A tyrosine stands out on this face of HisIE, a bifunctional protein of histidine biosynthesis. It lies on a strand, with greasy side chains and charged loops nearby, and offers a binder both an aromatic ring and a backbone for hydrogen bonding.

The target sequence: MTGEPRPEFSRGLVPAIAQDAETGEVLMLAYQDEEAWDRTLATGRAWFHSRSRGLWQKGATSGNVLDIVEVRLDCDRDTVLLRVRPAGPTCHTGARSCFDVGGTIRRS

The starting minibinder, 71 residues long: MEEEIEISEAQFDSFAEELLDEKDREDIAALIRAFKKVAGKENAKALLERVEERDPDLAEMLREIEREIFS

Structure prediction before any mutation:
Amino acid sequence: MTGEPRPEFSRGLVPAIAQDAETGEVLMLAYQDEEAWDRTLATGRAWFHSRSRGLWQKGATSGNVLDIVEVRLDCDRDTVLLRVRPAGPTCHTGARSCFDVGGTIRRS
Amino acid sequence: MEEEIEISEAQFDSFAEELLDEKDREDIAALIRAFKKVAGKENAKALLERVEERDPDLAEMLREIEREIFS
Repeated sequence: MTGEPRPEFSRGLVPAIAQDAETGEVLMLAYQDEEAWDRTLATGRAWFHSRSRGLWQKGATSGNVLDIVEVRLDCDRDTVLLRVRPAGPTCHTGARSCFDVGGTIRRS
Repeated sequence: MEEEIEISEAQFDSFAEELLDEKDREDIAALIRAFKKVAGKENAKALLERVEERDPDLAEMLREIEREIFS
């Protein structure tokens, strides 16, 4: 229930930014709704929502999916930072910024 | 510094297209604010400039967003 941090979706979509966990490179600027957030946590892959496409998964067609290493929320829960490893045949996902209120699996 | 992230011209084009696909002022403002937190003030300002370059009709809205976020 309220014990698990969640983005603040009551005002609509929440920005979701994918960042390469190893290099720090910003890979994707996008948005999530509640379903995309839930799907991301359930699958370990980055899911997004856009007004033109609805729910979508990065790399679903190309195979270049974004494996989640760490998910962070900022203290206002209005920004999702997805620390990811861009897909290869074997990704080890093997756990700044102002996103410390969310759970973390890995930090660089 | 660790907060200085290099972003290529092609990445800025891609990011700007995502903002322009949404067209909603609040969505754009929210994403710019989020991007500033992750990639820093200079990159966020550069993204706003790129969006304006791609759609000059948004200049008034983008200037308002810039003032709101960076003042």

That tyrosine is the target's Tyr31. The binder approaches with its first two helices, setting Phe15 against the target's Val26 to Leu29, and Leu31 against the target's Pro15, Leu29 and Tyr31. Every structure and verdict here comes from computation, with nothing measured. Each candidate is compared with the parent, the best design up to that point.

## Candidate 1: I7V

With I7V in place, the binder is predicted to match the parent. Its residue 7 lies in the opening loop, and neither isoleucine nor the smaller valine keeps hold of the target. The parent stays.

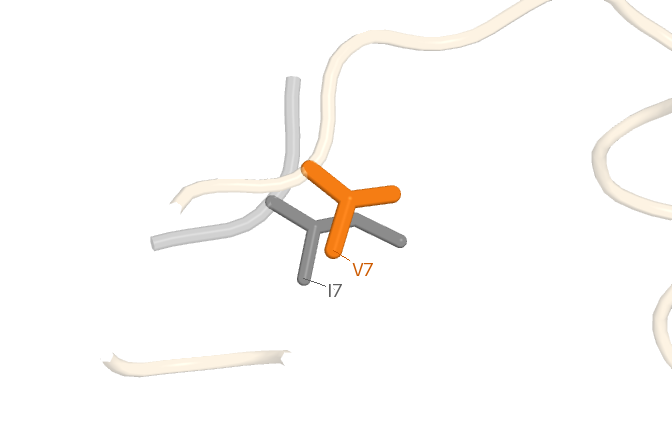
I7V, with the old side chain gray and the new one orange; target residues, blue in these close-ups, are too distant to appear. Each close-up shows one of several predicted models, with close polar atoms joined by dashes; some don't hold up in repeat predictions, and the text doesn't count them.

## Candidate 2: I28M+L47N

Should the binder carry I28M+L47N, its predicted affinity will fall sharply. Its residue 28, in helix 2, only grazes the target's Tyr31 before and after, while residue 47, in helix 3, loses a faint touch on the target's Leu29. The binder's Gln11 and Phe15 also shed contacts. The replaced residues may support the binder's fold, though their effects cannot be separated.

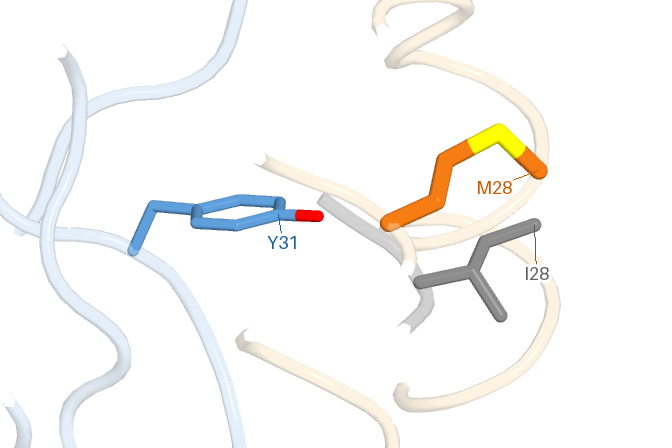
I28M beside the target's Tyr31.

## Candidate 3: K37Y

Under K37Y, computed affinity holds steady. The binder's Lys37, in helix 2, forms salt bridges with the target's Asp74 and Asp78, whereas tyrosine just brushes Asp74. The bridges appear dispensable, perhaps because water competes for these charges. The parent stays.

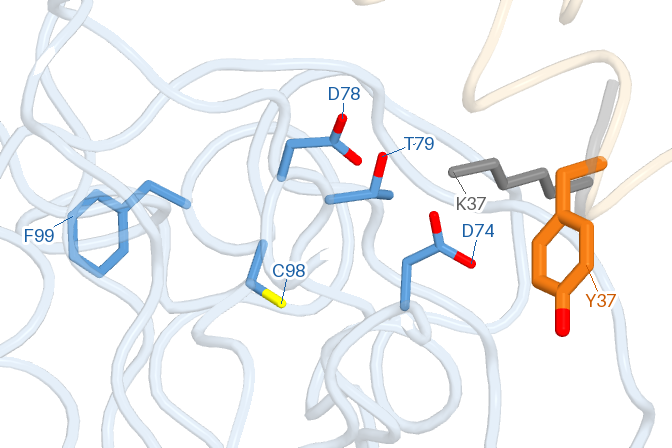
K37Y near the target's Asp74, Asp78 and Thr79.

## Candidate 4: I28F+L47Y

With I28F+L47Y in place, the binder is predicted to underperform the parent badly. The original residues hardly reach the target, and the candidate cannot be placed reliably enough to read new contacts. Two bulky rings might crowd the binder's helices, but that is conjecture.

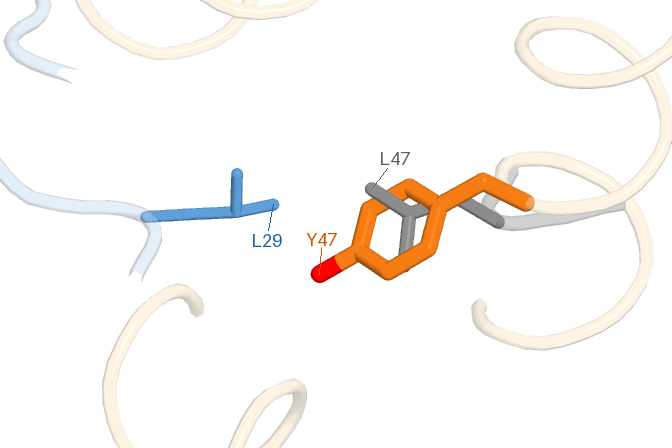
L47Y near the target's Leu29, with the candidate laid onto the parent's pose.

## Candidate 5: F15L

Should the binder carry F15L, its affinity is expected to stay level. In helix 1, leucine retains phenylalanine's contacts with the target's Val26, Met28 and Leu29 but lets go of Leu27, while hydrogen bonds shift elsewhere. A smaller hydrophobic side chain seems enough for this patch. The parent keeps Phe15.

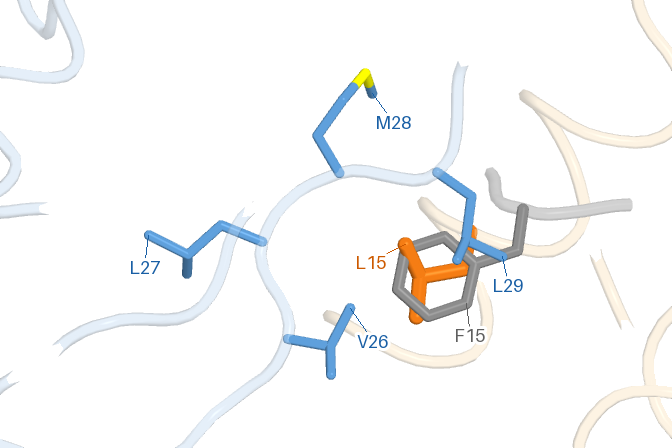
F15L against the target's Val26, Leu27, Met28 and Leu29.

## Candidate 6: F35L

Under F35L, predicted affinity is about unchanged. The binder's Phe35, in helix 2, rests on the target's Val26 and Leu29; leucine keeps Leu29 and trades Val26 for Ile17. It looks like an even exchange of greasy contacts, and Phe35 remains.

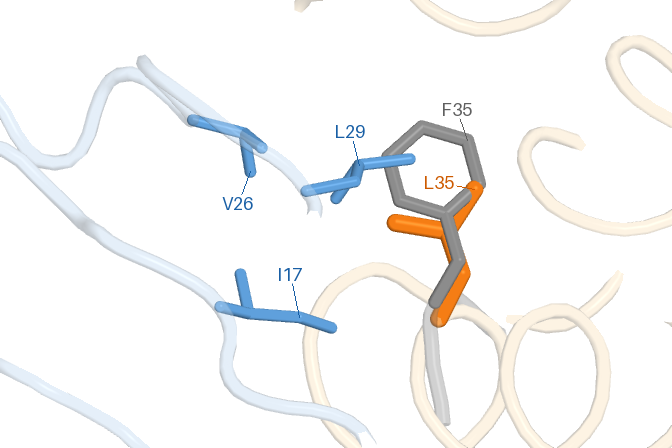
F35L among the target's Ile17, Val26 and Leu29.

## Candidate 7: E18R

With E18R in place, the binder ties with the parent in the prediction. Its Glu18, in helix 1, skims the target's Leu29, Ala30 and Tyr31, while the longer arginine reaches the target's Trp56. That new contact brings no clear gain, so Glu18 stays.

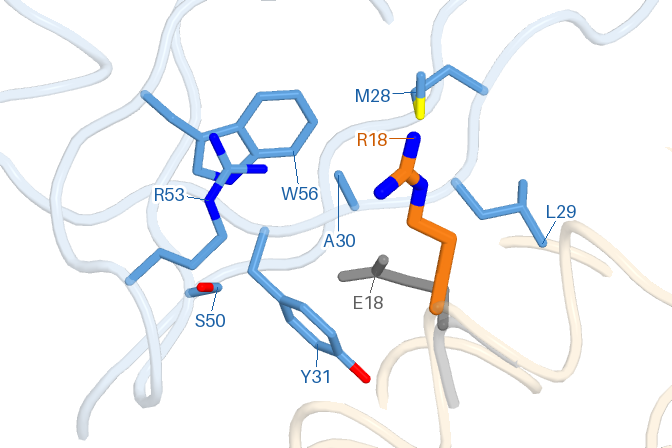
E18R with the target's Leu29, Tyr31, Arg53 and Trp56.

## Candidate 8: D27K

Should the binder carry D27K, its modelled affinity will hold steady. Lysine at this helix 2 position gives up aspartate's salt bridge to the target's Arg51, but keeps the packing and backbone hydrogen bond with Tyr31 and adds contact with the target's Leu13. Its long carbon chain may compensate for the lost charge pair. Asp27 is retained.

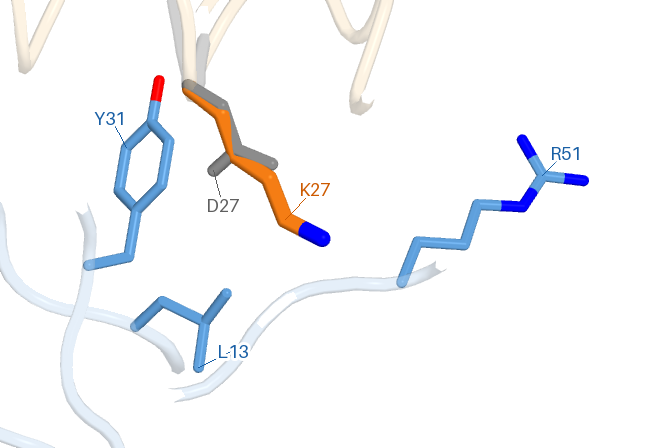
D27K beside the target's Leu13, Tyr31 and Arg51.

## Candidate 9: F15S+A39E

Under F15S+A39E, predicted affinity goes down. Serine touches the target's Leu29 and hydrogen-bonds to its backbone, but abandons the ring's contacts with Val26, Leu27 and Met28. Glutamate, in helix 2, presses against the target's Val26, which alanine only grazed. Lost hydrophobic cover and a charge beside a greasy residue are both plausible costs.

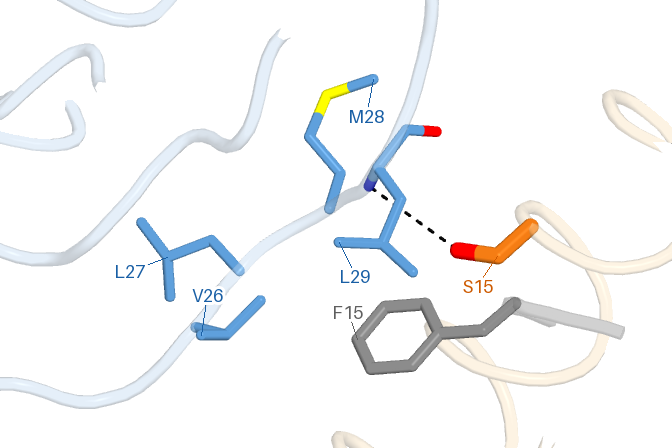
F15S with the target's Val26, Leu27, Met28 and Leu29.

## Candidate 10: K37M

With K37M in place, the binder is expected to equal the parent. Methionine leans on the target's Asp74 but cannot form lysine's salt bridges to Asp74 and Asp78. As with tyrosine, the charge seems optional. The parent keeps Lys37.

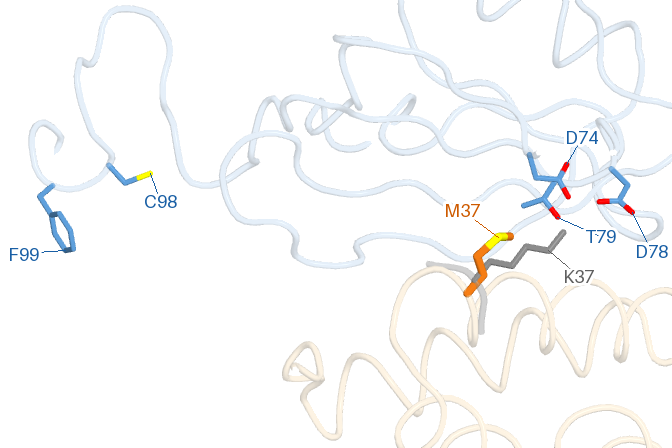
K37M near the target's Asp74, Asp78 and Thr79.

## Candidate 11: I5N+L31M

Should the binder carry I5N+L31M, its predicted affinity will rise. In the opening loop, asparagine gives up isoleucine's contact with the target's Val26 and merely brushes Thr23. In helix 2, methionine keeps leucine's partners on the target, Pro15, Leu29 and Tyr31, and adds Ile17 and Ala30. The binder's Phe35 now reaches Ile17 too.

Flexible, unbranched methionine may fit this hydrophobic surface more fully, although neither replacement is tested alone. Both carry forward into the new parent.

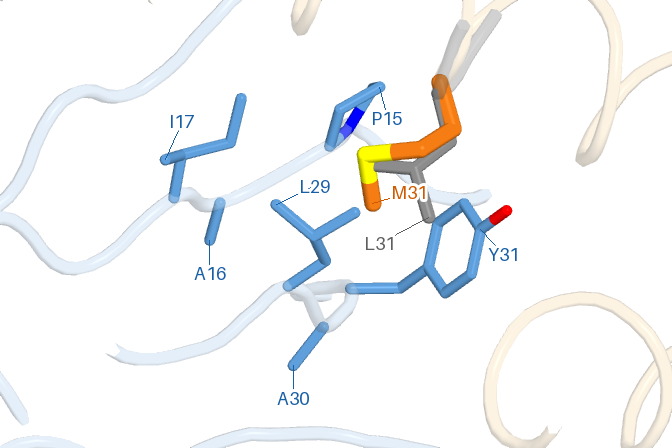
L31M among the target's Pro15, Ile17, Leu29, Ala30 and Tyr31.

## Candidate 12: S14Q

Under S14Q, computed affinity goes up. The binder's Ser14, in helix 1, has no lasting partner on the target, while the longer glutamine hydrogen-bonds to the backbone of the target's Leu27. The binder's Glu18 also settles against the target's Met28 and Leu29, bonding to the latter's backbone, though the binder's Asp27 loses its backbone bond to Tyr31.

The gain plausibly comes from satisfying exposed backbone groups along the strand. This candidate becomes the parent.

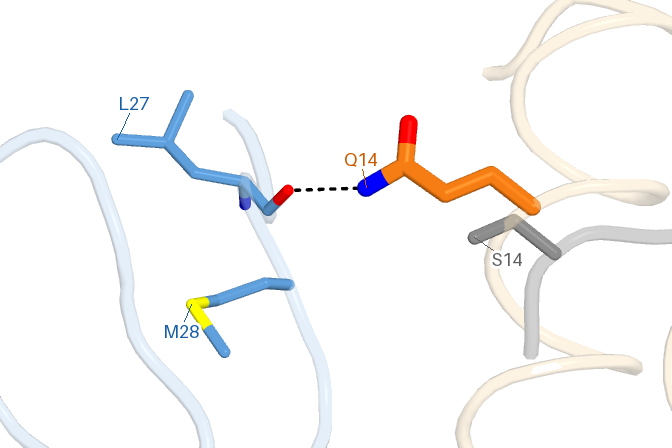
S14Q beside the target's Leu27 and Met28.

## Candidate 13: E6R+D27E

With E6R+D27E in place, the binder is predicted to trail the parent. Its loop residue 6 stays clear of the target. Glutamate at 27 preserves the salt bridge to the target's Arg51 and adds packing and a backbone bond with Tyr31. However, the binder's Glu18, Leu19 and Asp21 each give up a contact, which may outweigh that gain.

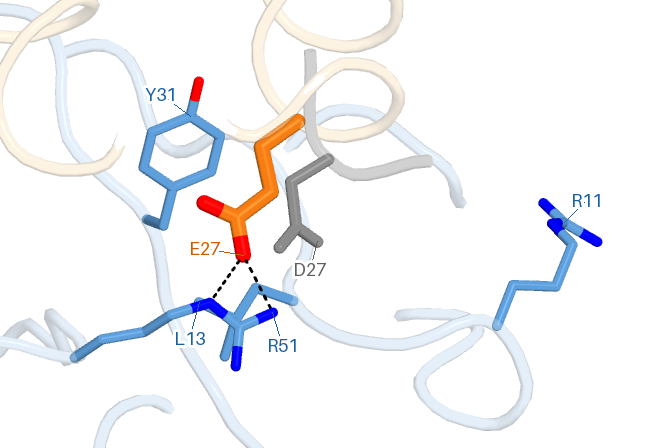
D27E with the target's Arg11, Leu13, Tyr31 and Arg51.

## Candidate 14: I7V+D27E

Should the binder carry I7V+D27E, its predicted affinity will drop steeply. Residue 7 still has no partner, and the binder's Glu27 keeps the target's Arg51 while adding Leu13 and Tyr31. The binder's Glu18 leaves the target's Met28 and Leu29 for a salt bridge with Arg53. I7V was neutral in the earlier parent, which casts suspicion on D27E without proving it responsible.

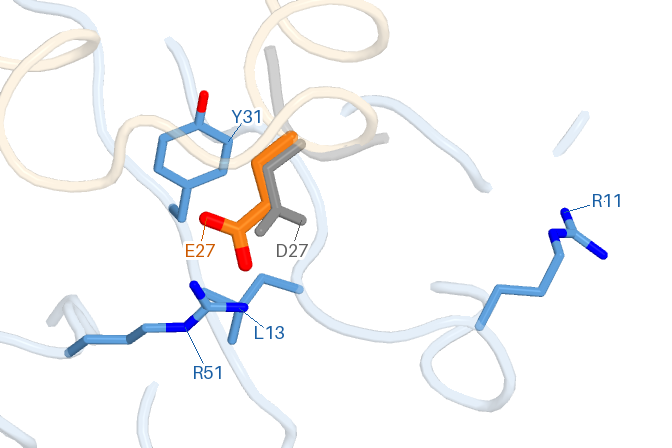
D27E near the target's Leu13, Tyr31 and Arg51.

## Candidate 15: D27E+F35L

Under D27E+F35L, modelled affinity goes far down. The binder's Glu27 again engages the target's Tyr31 and Arg51, while leucine at 35 retains Ile17 but loses Leu29. The binder's Gln14 and Glu18 both lose their bonds to the strand's backbone. Extra length at 27 may nudge helix 1 out of position, though F35L could also matter more in this parent.

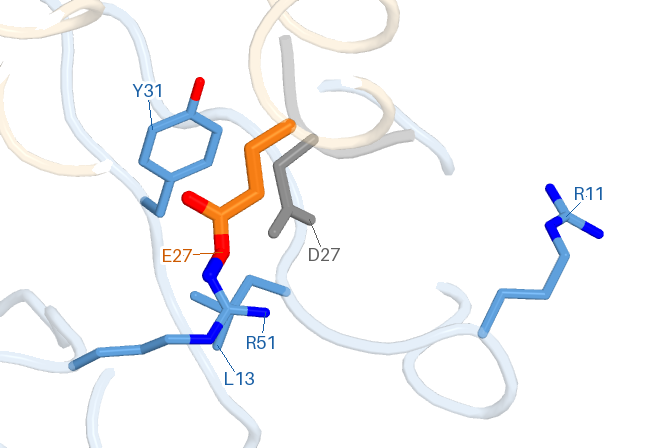
D27E alongside the target's Tyr31 and Arg51.

## Candidate 16: N5T+E6R

With N5T+E6R in place, the binder falls behind the parent in the prediction. Neither loop position holds the target before or after. Farther away, the binder's Leu19 loses its backbone bond to the target's Tyr31 while the binder's Asp27 gains one. The contacts offer no direct explanation.

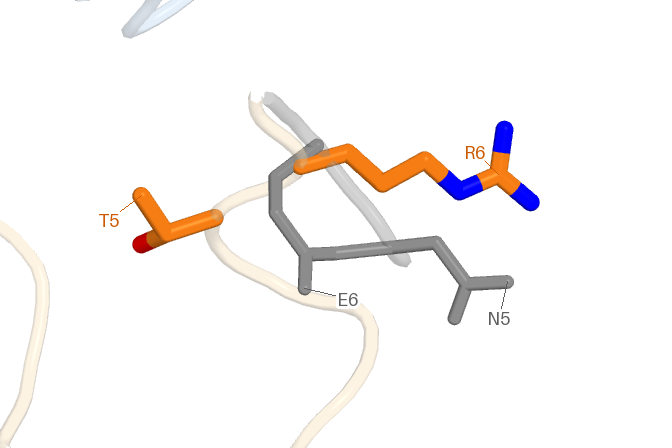
N5T+E6R, with the old binder laid onto the new pose and no target residue near enough to draw.

## Candidate 17: D21L+A34V

Should the binder carry D21L+A34V, its affinity is expected to fall heavily. Its Asp21, in helix 1, hydrogen-bonds to the target's Ser50 and pairs with Arg53; leucine can do neither and only skims Ser52 and Arg53. In helix 2, valine adds the target's Ile17 to alanine's partners, Pro15 and Thr79. The missing polar anchor could be the cost, as could valine's bulk in a close fit.

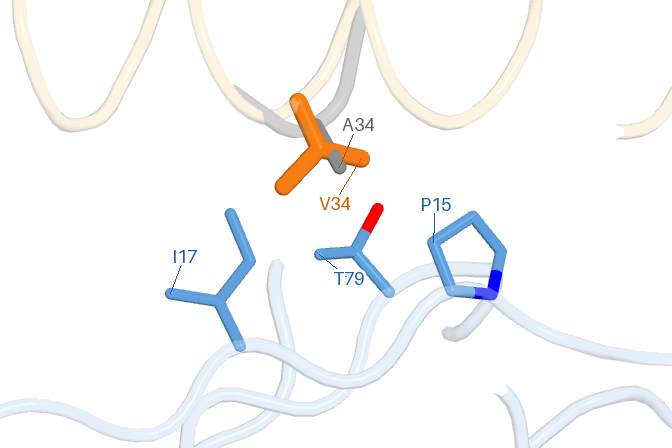
A34V against the target's Pro15, Ile17 and Thr79.

## Candidate 18: E6R+E42R

Under E6R+E42R, predicted affinity declines. Neither position, in the opening loop and helix 3 respectively, engages the target with either charge. The binder's Asp21 loses its salt bridge to the target's Arg53. A more positive binder might suit the site's arginines less well, but the contacts do not establish this.

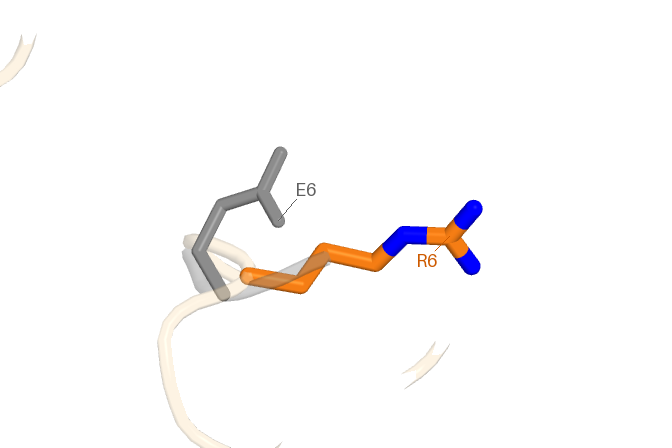
E6R, with no target residue close enough to draw.

## Candidate 19: M1I

With M1I in place, the binder is predicted to underperform the parent. Its first residue has no stable contact in either form, yet its Asp21 releases the target's Ser50 and Arg53. Why so remote a replacement has this effect is unclear.

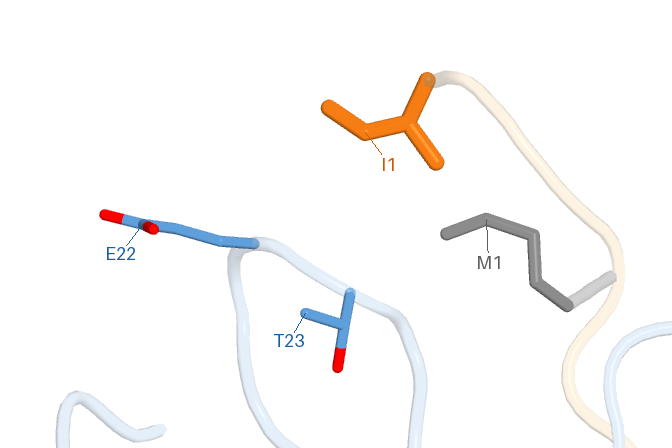
M1I near the target's Glu22 and Thr23, with the old binder laid onto the new pose.

## What the target wants

The best design is candidate 12, which carries I5N+S14Q+L31M. Its interface is modelled with confidence, and it is predicted to far outperform the starting binder.

Its sequence: MEEENEISEAQFDQFAEELLDEKDREDIAAMIRAFKKVAGKENAKALLERVEERDPDLAEMLREIEREIFS

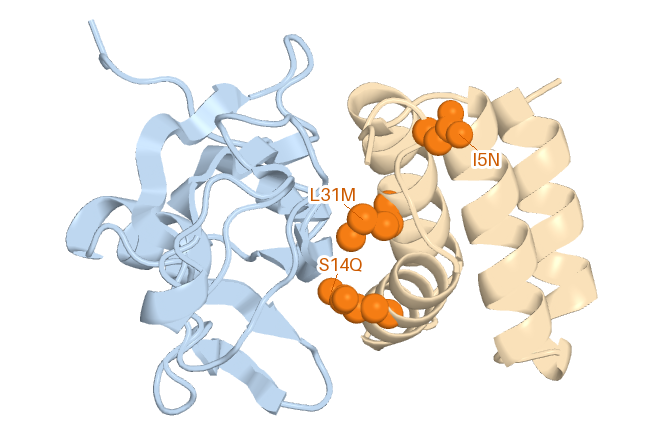
The final complex, with the target pale blue, the binder pale orange and side chains that differ from the start as orange spheres.

The predictions favor hydrophobic cover over the target's Pro15, Ile17 and the stretch from Val26 to Tyr31. The binder supplies it through Phe15, Met31, Phe35 and Val38, with small alanines at 30 and 34 next to the target's Pro15. Leucine serves at 15 or 35 in the starting design, while methionine at 31 is part of an improving pair.

They also favor polar side chains long enough to reach the strand's backbone. The binder's Gln14, the only isolated improvement, bonds to the target's Leu27, and its Glu18 bonds to Leu29. In the final model, acidic binder residues meet the target's arginine-bearing loop and the strand beside it: Asp21 at Ser50 and Arg53, and Glu22, Asp24 and Asp27 at Arg51. The charges at binder positions 27 and 37 look negotiable in the starting design.

The predictions argue against altering the binder's Ile28 and Leu47 together, against F15S+A39E and D21L+A34V, and against M1I. Every candidate containing D27E or E6R also loses ground, though neither is tested alone. Extra contacts at one residue are no guarantee of predicted gain, especially when helix 1 loosens its hold on the strand.